The target was 7,8-dihydroneopterin aldolase, an enzyme of folate biosynthesis, from Moraxella lincolnii. Its site consisted of a short helix, nearby loops and parts of the adjoining strands, and the design facing it was an 80-residue minibinder.

The target sequence: MLYPTEEDVIIIDGLRVDAIIGIDDWERVMTQAIIIDMALFTDVTDVAQTQDLSQGVNYKAVCEQVSKWVQDKKFELLETLVEYVSRQLLDNWPISKVSIRAVKPNAITLADAVGVQITRKPSA

The starting binder: MKKLIKKFLKLVKKYLPDDKQMKKLKKLFKSKKFEKAFEETKDGMDFAVRRFGSEENEELVKENLKGLSKFLIKKIEEAN

The predicted pose of the binder on its target:
């Protein structure tokens, strides 16, 4: 669960992407489930008033694009995945801050999931 | 070792029942080469059993099991 705030935020929880992730040889030949949670900080006032998503952040488009990036890139590390996706989100949508959490729920027997969470703002 | 192989073969038989690779794999699992390759192959088999034992998307499972089976055959045949 991402951190709720007093700022406007679009929440995407539980985005499941089946993709290649990991460094081991067997990980490179079959997909794993990756669960991605995102908080996209953006002012939603204009979209709410105009009902025009072209002025803001369309969360369906975000889900589709994030899924495509993760599947196409075939990342080795979750750290690289979250860094790449956060940078791309900030560059392609009017987002002032993004928090992203990616976990592998099947990665090890000892834990329900392992993963990485970061928060990023646009470059100065 | 035998418990993991049994679970994996049951999974493959469920989704790929008449597959040539399953027949080849079953034979290879009895070989000395597999004993040498076990450490390189066990994690993928263990993951597949845990991940696909309850998966509802049959096409996802079939695709991944075909890929994993090819990987396993290659690793076992490469072992000395």

On the target, W26, V29 and M30 offered a hydrophobic patch beside the acidic D24 and D25. Around it lay T31 and Q32, the charged strand residues R16 and D18, and the stretch from P105 to T109. The binder approached with its third and fourth helices and the loop between them.

All the structures and binding effects here came from computation, with nothing measured. Each variant was compared with its parent, the best design up to that point. Mutations always refer to the binder.

The first variant, R51Q, was predicted to strengthen binding. In the third helix, R51 had formed a salt bridge with target D18 and rested against N106, but it also sat near the target's positively charged R16. Glutamine only grazed target T31, Q32, A33 and N106. Relief from repulsion may have outweighed the lost salt bridge, and this variant became the parent.

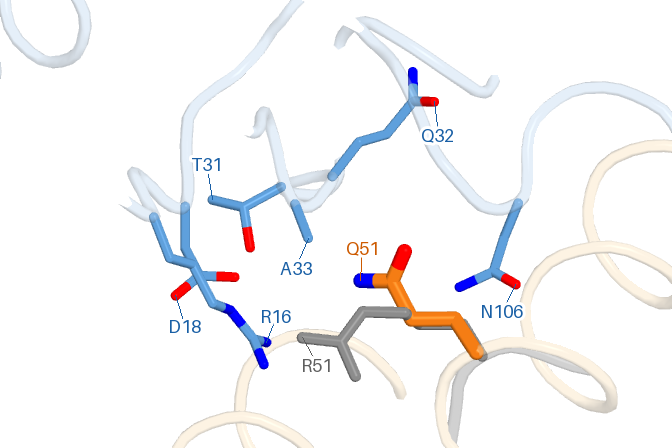
R51Q near target R16, D18 and N106, with the old side chain in gray, the new one in orange and target residues in blue. In every panel, a dashed line is a polar contact in that particular model; a bond that most other predictions lack is treated as absent in the text.

With D43E, also in the third helix, computed binding stayed about the same. Aspartate had leaned against target W26. The longer glutamate kept that contact and added a hydrogen bond to the tryptophan, but its charge lay close to target D24. Attraction and repulsion perhaps cancelled, and the parent was kept.

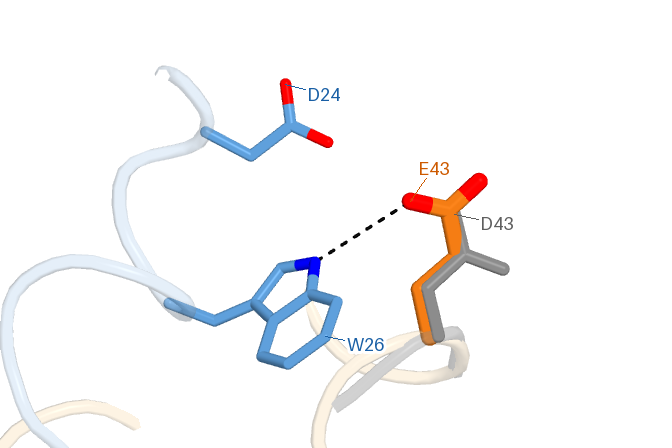
D43E beside target D24 and W26.

The combination of A48L, L60E and F71W ranked worse. Leucine at 48 made fuller contact with target M30, and tryptophan at 71, in the fourth helix, met D25, W26 and V29 as phenylalanine had. Glutamate at 60 hydrogen-bonded to target T31, but put a negative charge near D18, where leucine had rested. Binder F47 also lost touch with target N106, and binder L68 with M30. Repulsion or crowding could have been responsible, and none of these mutations was kept.

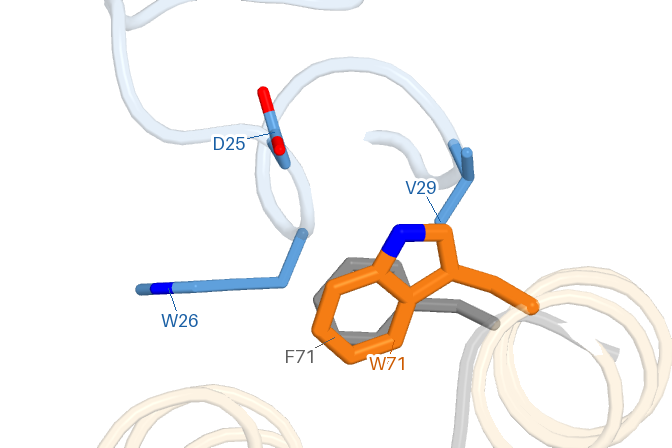
F71W against target D25, W26 and V29.

When R50P, L60D and F71Q were made together, predicted binding was far weaker. The variant could not be placed reliably on the target, so only the old contacts offered clues. Binder R50 had hydrogen-bonded to the backbone of target N106, L60 had lain against D18, and F71 had covered D25, W26 and V29. A proline within a helix, an acid facing another acid and the loss of an aromatic ring were all plausible liabilities. The parent stayed.

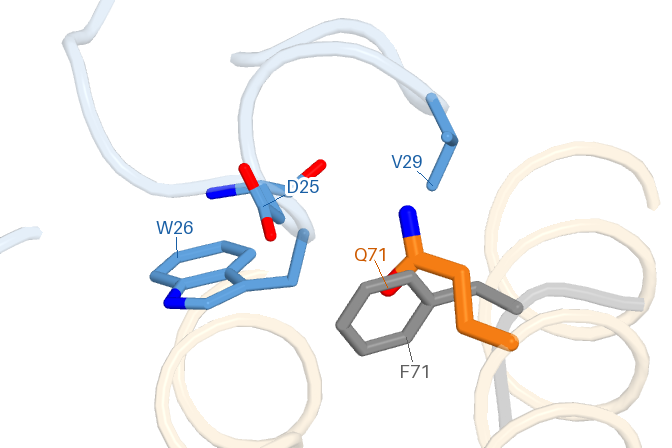
F71Q near target D25, W26 and V29, with the variant laid onto the earlier design's pose.

Pairing D43V with L68M left the ranking essentially unchanged. Valine still touched target W26, and methionine in the fourth helix reached both W26 and M30, where leucine had rested on M30. Binder A48 also settled against M30, and binder R50 against target T109. This extra packing brought no clear predicted benefit, and the pair was set aside.

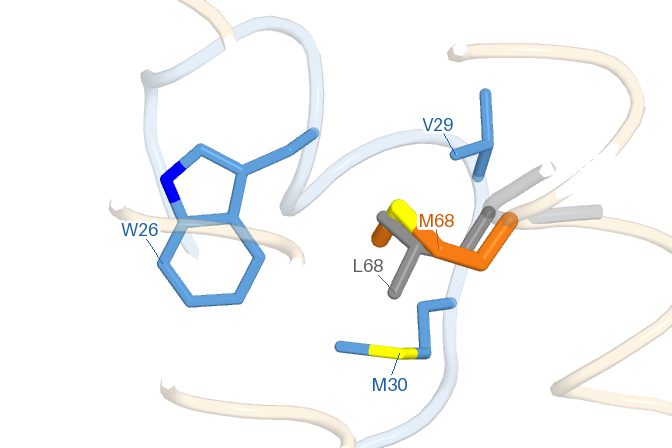
L68M beside target W26, V29 and M30.

F52Y made little difference to computed binding. Phenylalanine, late in the third helix, had only brushed target M30 and T31, whereas tyrosine sat more firmly against M30. Meanwhile, binder F47 lost its contact with target N106, and binder D43 lay near the like-charged D24. Either ring seemed acceptable here, and phenylalanine remained.

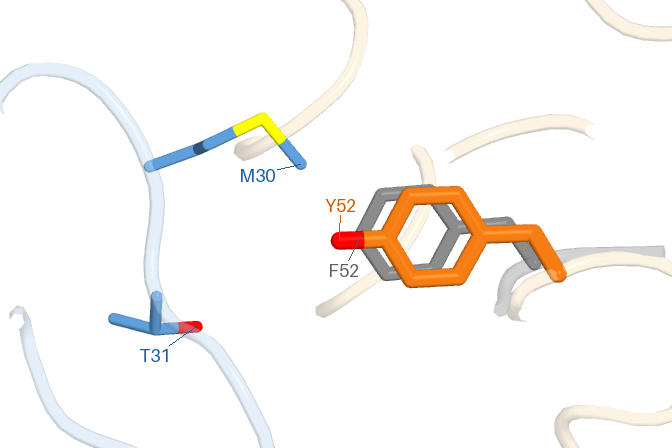
F52Y next to target M30 and T31.

With G44I and R50H, the modelled interface deteriorated sharply, and no dependable binding arrangement emerged. Binder G44 had lain just within reach of target W26 and M30, so a branched side chain may have had no room there. Histidine at 50 might also have been too short for arginine's hydrogen bond to the backbone of target N106. Their effects could not be separated, and both were dropped.

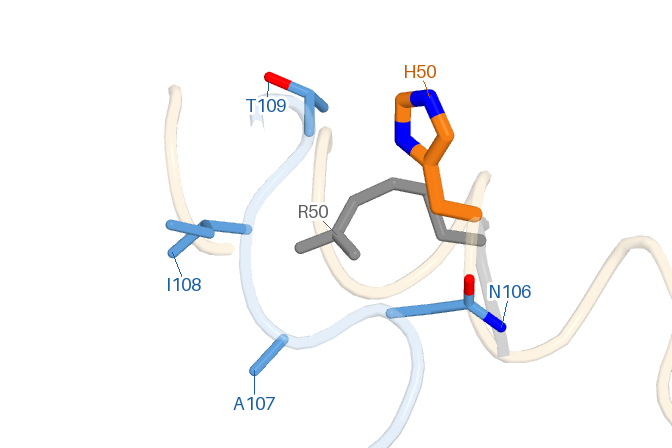
R50H beside the target stretch from N106 to T109.

Next came F34Y with E40N, and computed binding went up. Both positions were in the third helix, and neither made consistent contact with the target before or after. The contacts therefore did not explain the gain, although an effect on the binder's own fold or overall charge was possible. Both mutations passed into the new parent.

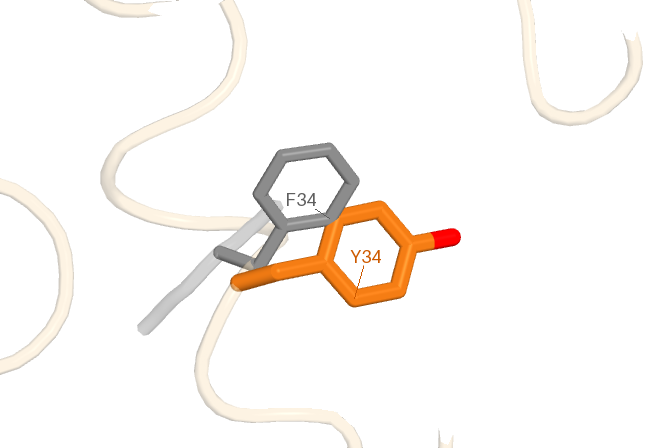
F34Y, with no target residue close enough to be drawn.

A variant carrying F47D, N64Y and L68F ranked far worse and had no trustworthy placement on the target. Binder F47 had nestled among target W26, M30, Q32 and N106, a setting probably ill suited to a small, charged aspartate. Binder N64 had hydrogen-bonded to T31, including its backbone, in a geometry tyrosine was unlikely to reproduce. Phenylalanine at 68 added bulk where leucine had met target M30. No single mutation could be blamed, and the parent was retained.

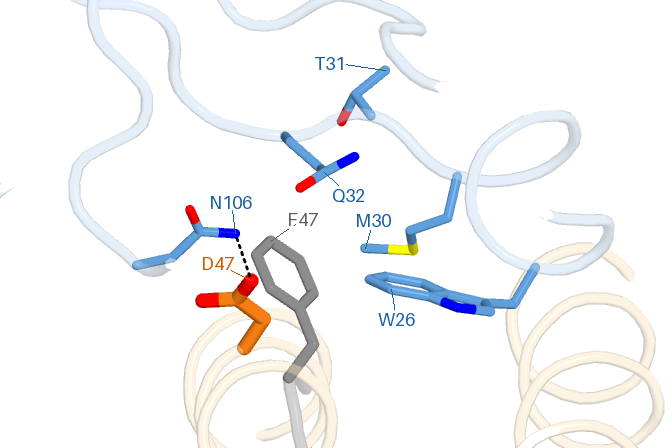
F47D among target W26, M30, T31, Q32 and N106.

Q51K on its own was predicted to weaken binding. In the model of this parent, glutamine hydrogen-bonded to target N106 and to the backbone of A33. Lysine exchanged those bonds for one to the backbone of P105. Binder R50 gained contact with target T109, while binder F47 lost N106. The exchange appeared unfavorable in this background, so glutamine stayed.

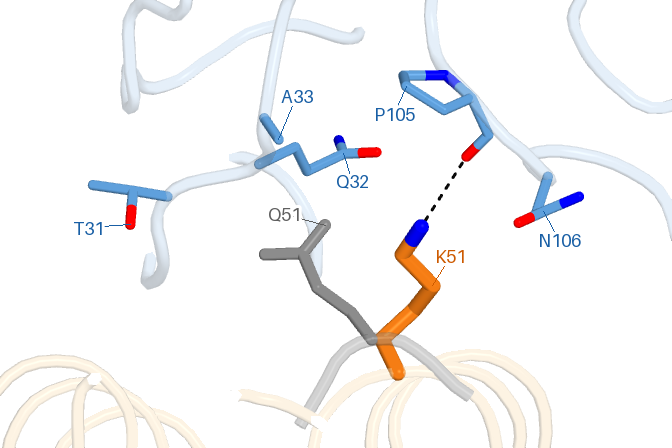
Q51K near target A33, P105 and N106.

After G53P, at the end of the third helix, the modelled interface improved. Neither glycine nor proline had a lasting contact with the target. In fact, binder Q51 lost its hydrogen bonds to A33 and N106, and binder F47 its contact with N106, so the contacts did not account for the result. Proline may have stiffened the turn into the following loop. This variant became the parent.

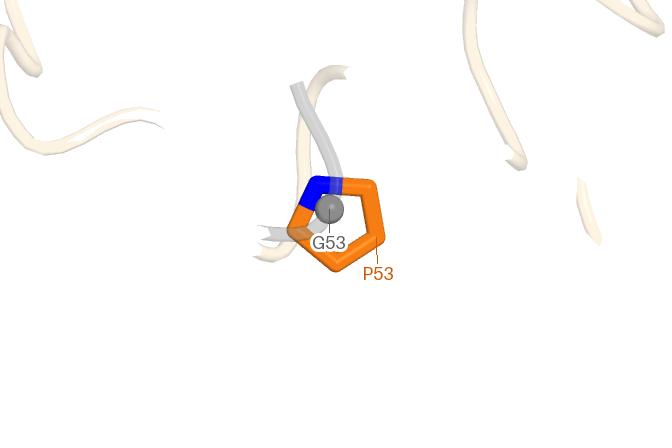
G53P, with no target residue near enough to appear.

K75G sent computed binding down. From the fourth helix, lysine had lain against target D25 and formed a salt bridge with it, and glycine offered nothing in their place. The loss suggested that this charge pairing was useful, though glycine may also have loosened the helix. Lysine was retained.

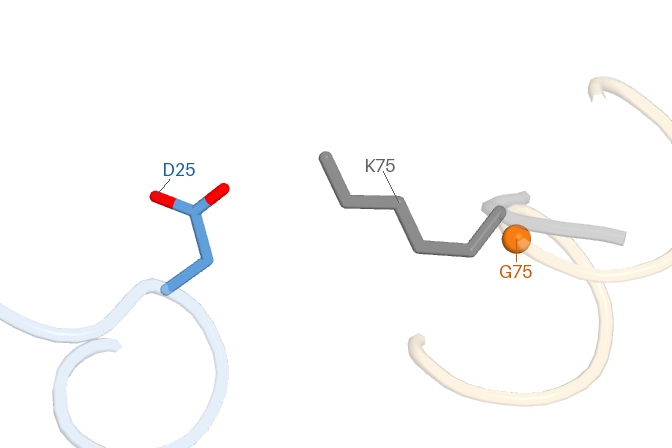
K75G opposite target D25.

Together, Q51K, G67N and L68F ranked better. Lysine at 51 hydrogen-bonded to the backbone of target P105 and rested against N106, which glutamine had only skimmed in this parent. Asparagine at 67, like glycine, scarcely reached target V29. Phenylalanine at 68 turned leucine's glancing contacts with W26 and M30 into solid packing, an attractive explanation, though the mutation was never tested alone. Lysine may have fared differently this time because glutamine's hydrogen bonds were already gone. All three were carried forward.

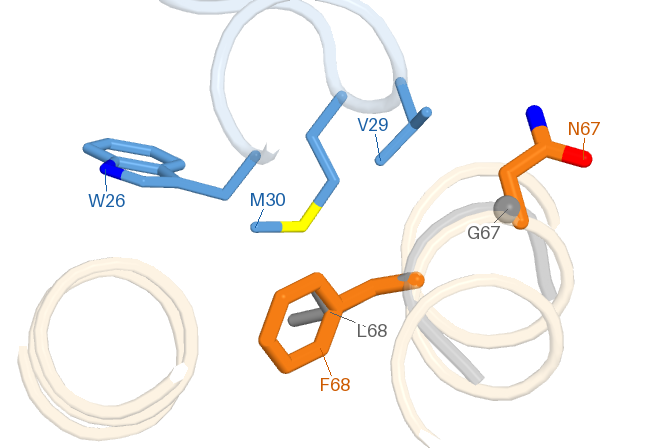
L68F and G67N beside target W26, V29 and M30.

For D43I with N64A, predicted binding was much weaker. Isoleucine kept the contact with target W26 and removed the charge near D24. Alanine, however, lost asparagine's hydrogen bonds to T31 and only brushed V29 and M30. Binder K51 also let go of target P105, although binder F47 reached that proline and R50 bonded to the backbone of A107. Since position 43 had tolerated valine earlier, N64A was the likelier cause. The parent stood.

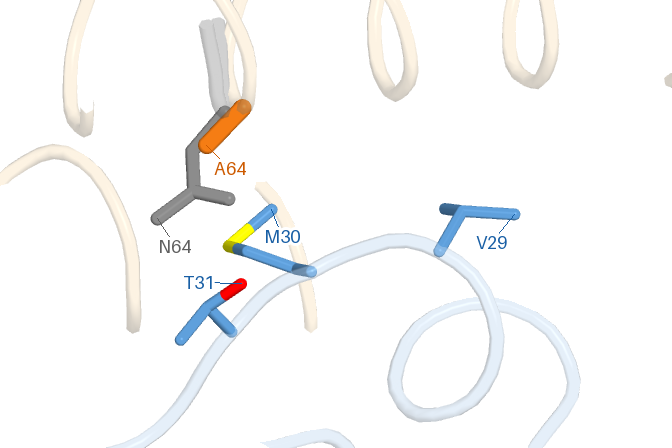
N64A near target V29, M30 and T31.

F71Y ranked about level with the parent. Tyrosine covered target D25, W26 and V29 just as phenylalanine had, while binder K75 lost its packing against D25 but kept the salt bridge. The shared ring seemed to do the work, with no evident benefit from the hydroxyl, and the mutation was not adopted.

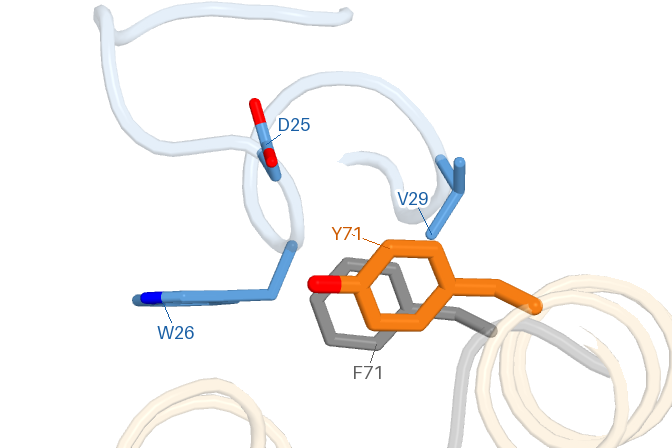
F71Y against target D25, W26 and V29.

Combining R50K with F71Y again left computed binding about where it was. Tyrosine behaved as before. Lysine at 50 made no persistent contact, giving up arginine's hydrogen bond to the backbone of target N106 and its contact with T109. Those interactions thus looked dispensable, which argued against their loss alone explaining the earlier setbacks involving position 50. The parent was unchanged.

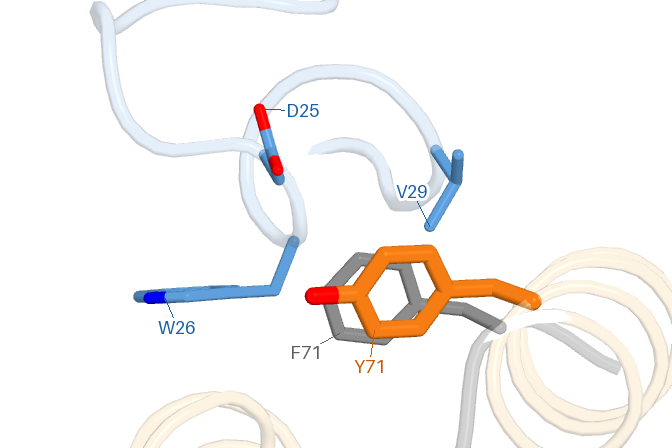
F71Y, from the variant that also carried R50K, beside target D25, W26 and V29.

The best design overall was therefore the one produced by Q51K, G67N and L68F. It differed from the start by F34Y, E40N, R51K, G53P, G67N and L68F, ranked far better, and had a confidently predicted interface.

The final sequence: MKKLIKKFLKLVKKYLPDDKQMKKLKKLFKSKKYEKAFENTKDGMDFAVRKFPSEENEELVKENLKNFSKFLIKKIEEAN

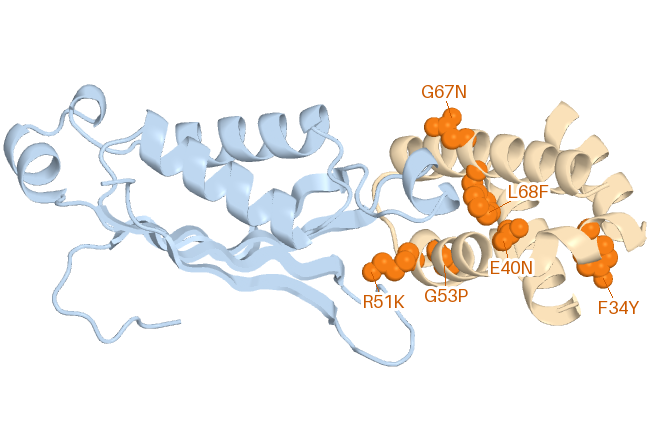
The whole final complex, with the target in pale blue, the binder in pale orange and the side chains that differ from the start as orange spheres.

Taken together, the predictions favored an aromatic cover for the target's W26, V29 and M30, supplied by binder F47, F68 and F71 with F52 alongside. Tyrosine served about equally at 52 and 71. Around that core, they favored asparagine at 64 for hydrogen bonding to target T31 and lysine at 75 for pairing with D25. Binder L60 lay against target D18, and E55 paired with R16, although position 55 was never varied.

Position 51 suited glutamine or lysine near target N106, depending on its background, and proline was favored at 53, away from the target. Position 43 tolerated glutamate or valine, and position 50 tolerated lysine. The predictions disfavored glycine at 75 and, in the starting design, arginine at 51 near target R16. More tentatively, since these changes came only in combinations, they argued against an acid at 47 or 60, bulk at 44, proline or histidine at 50, glutamine at 71, and giving up the asparagine at 64.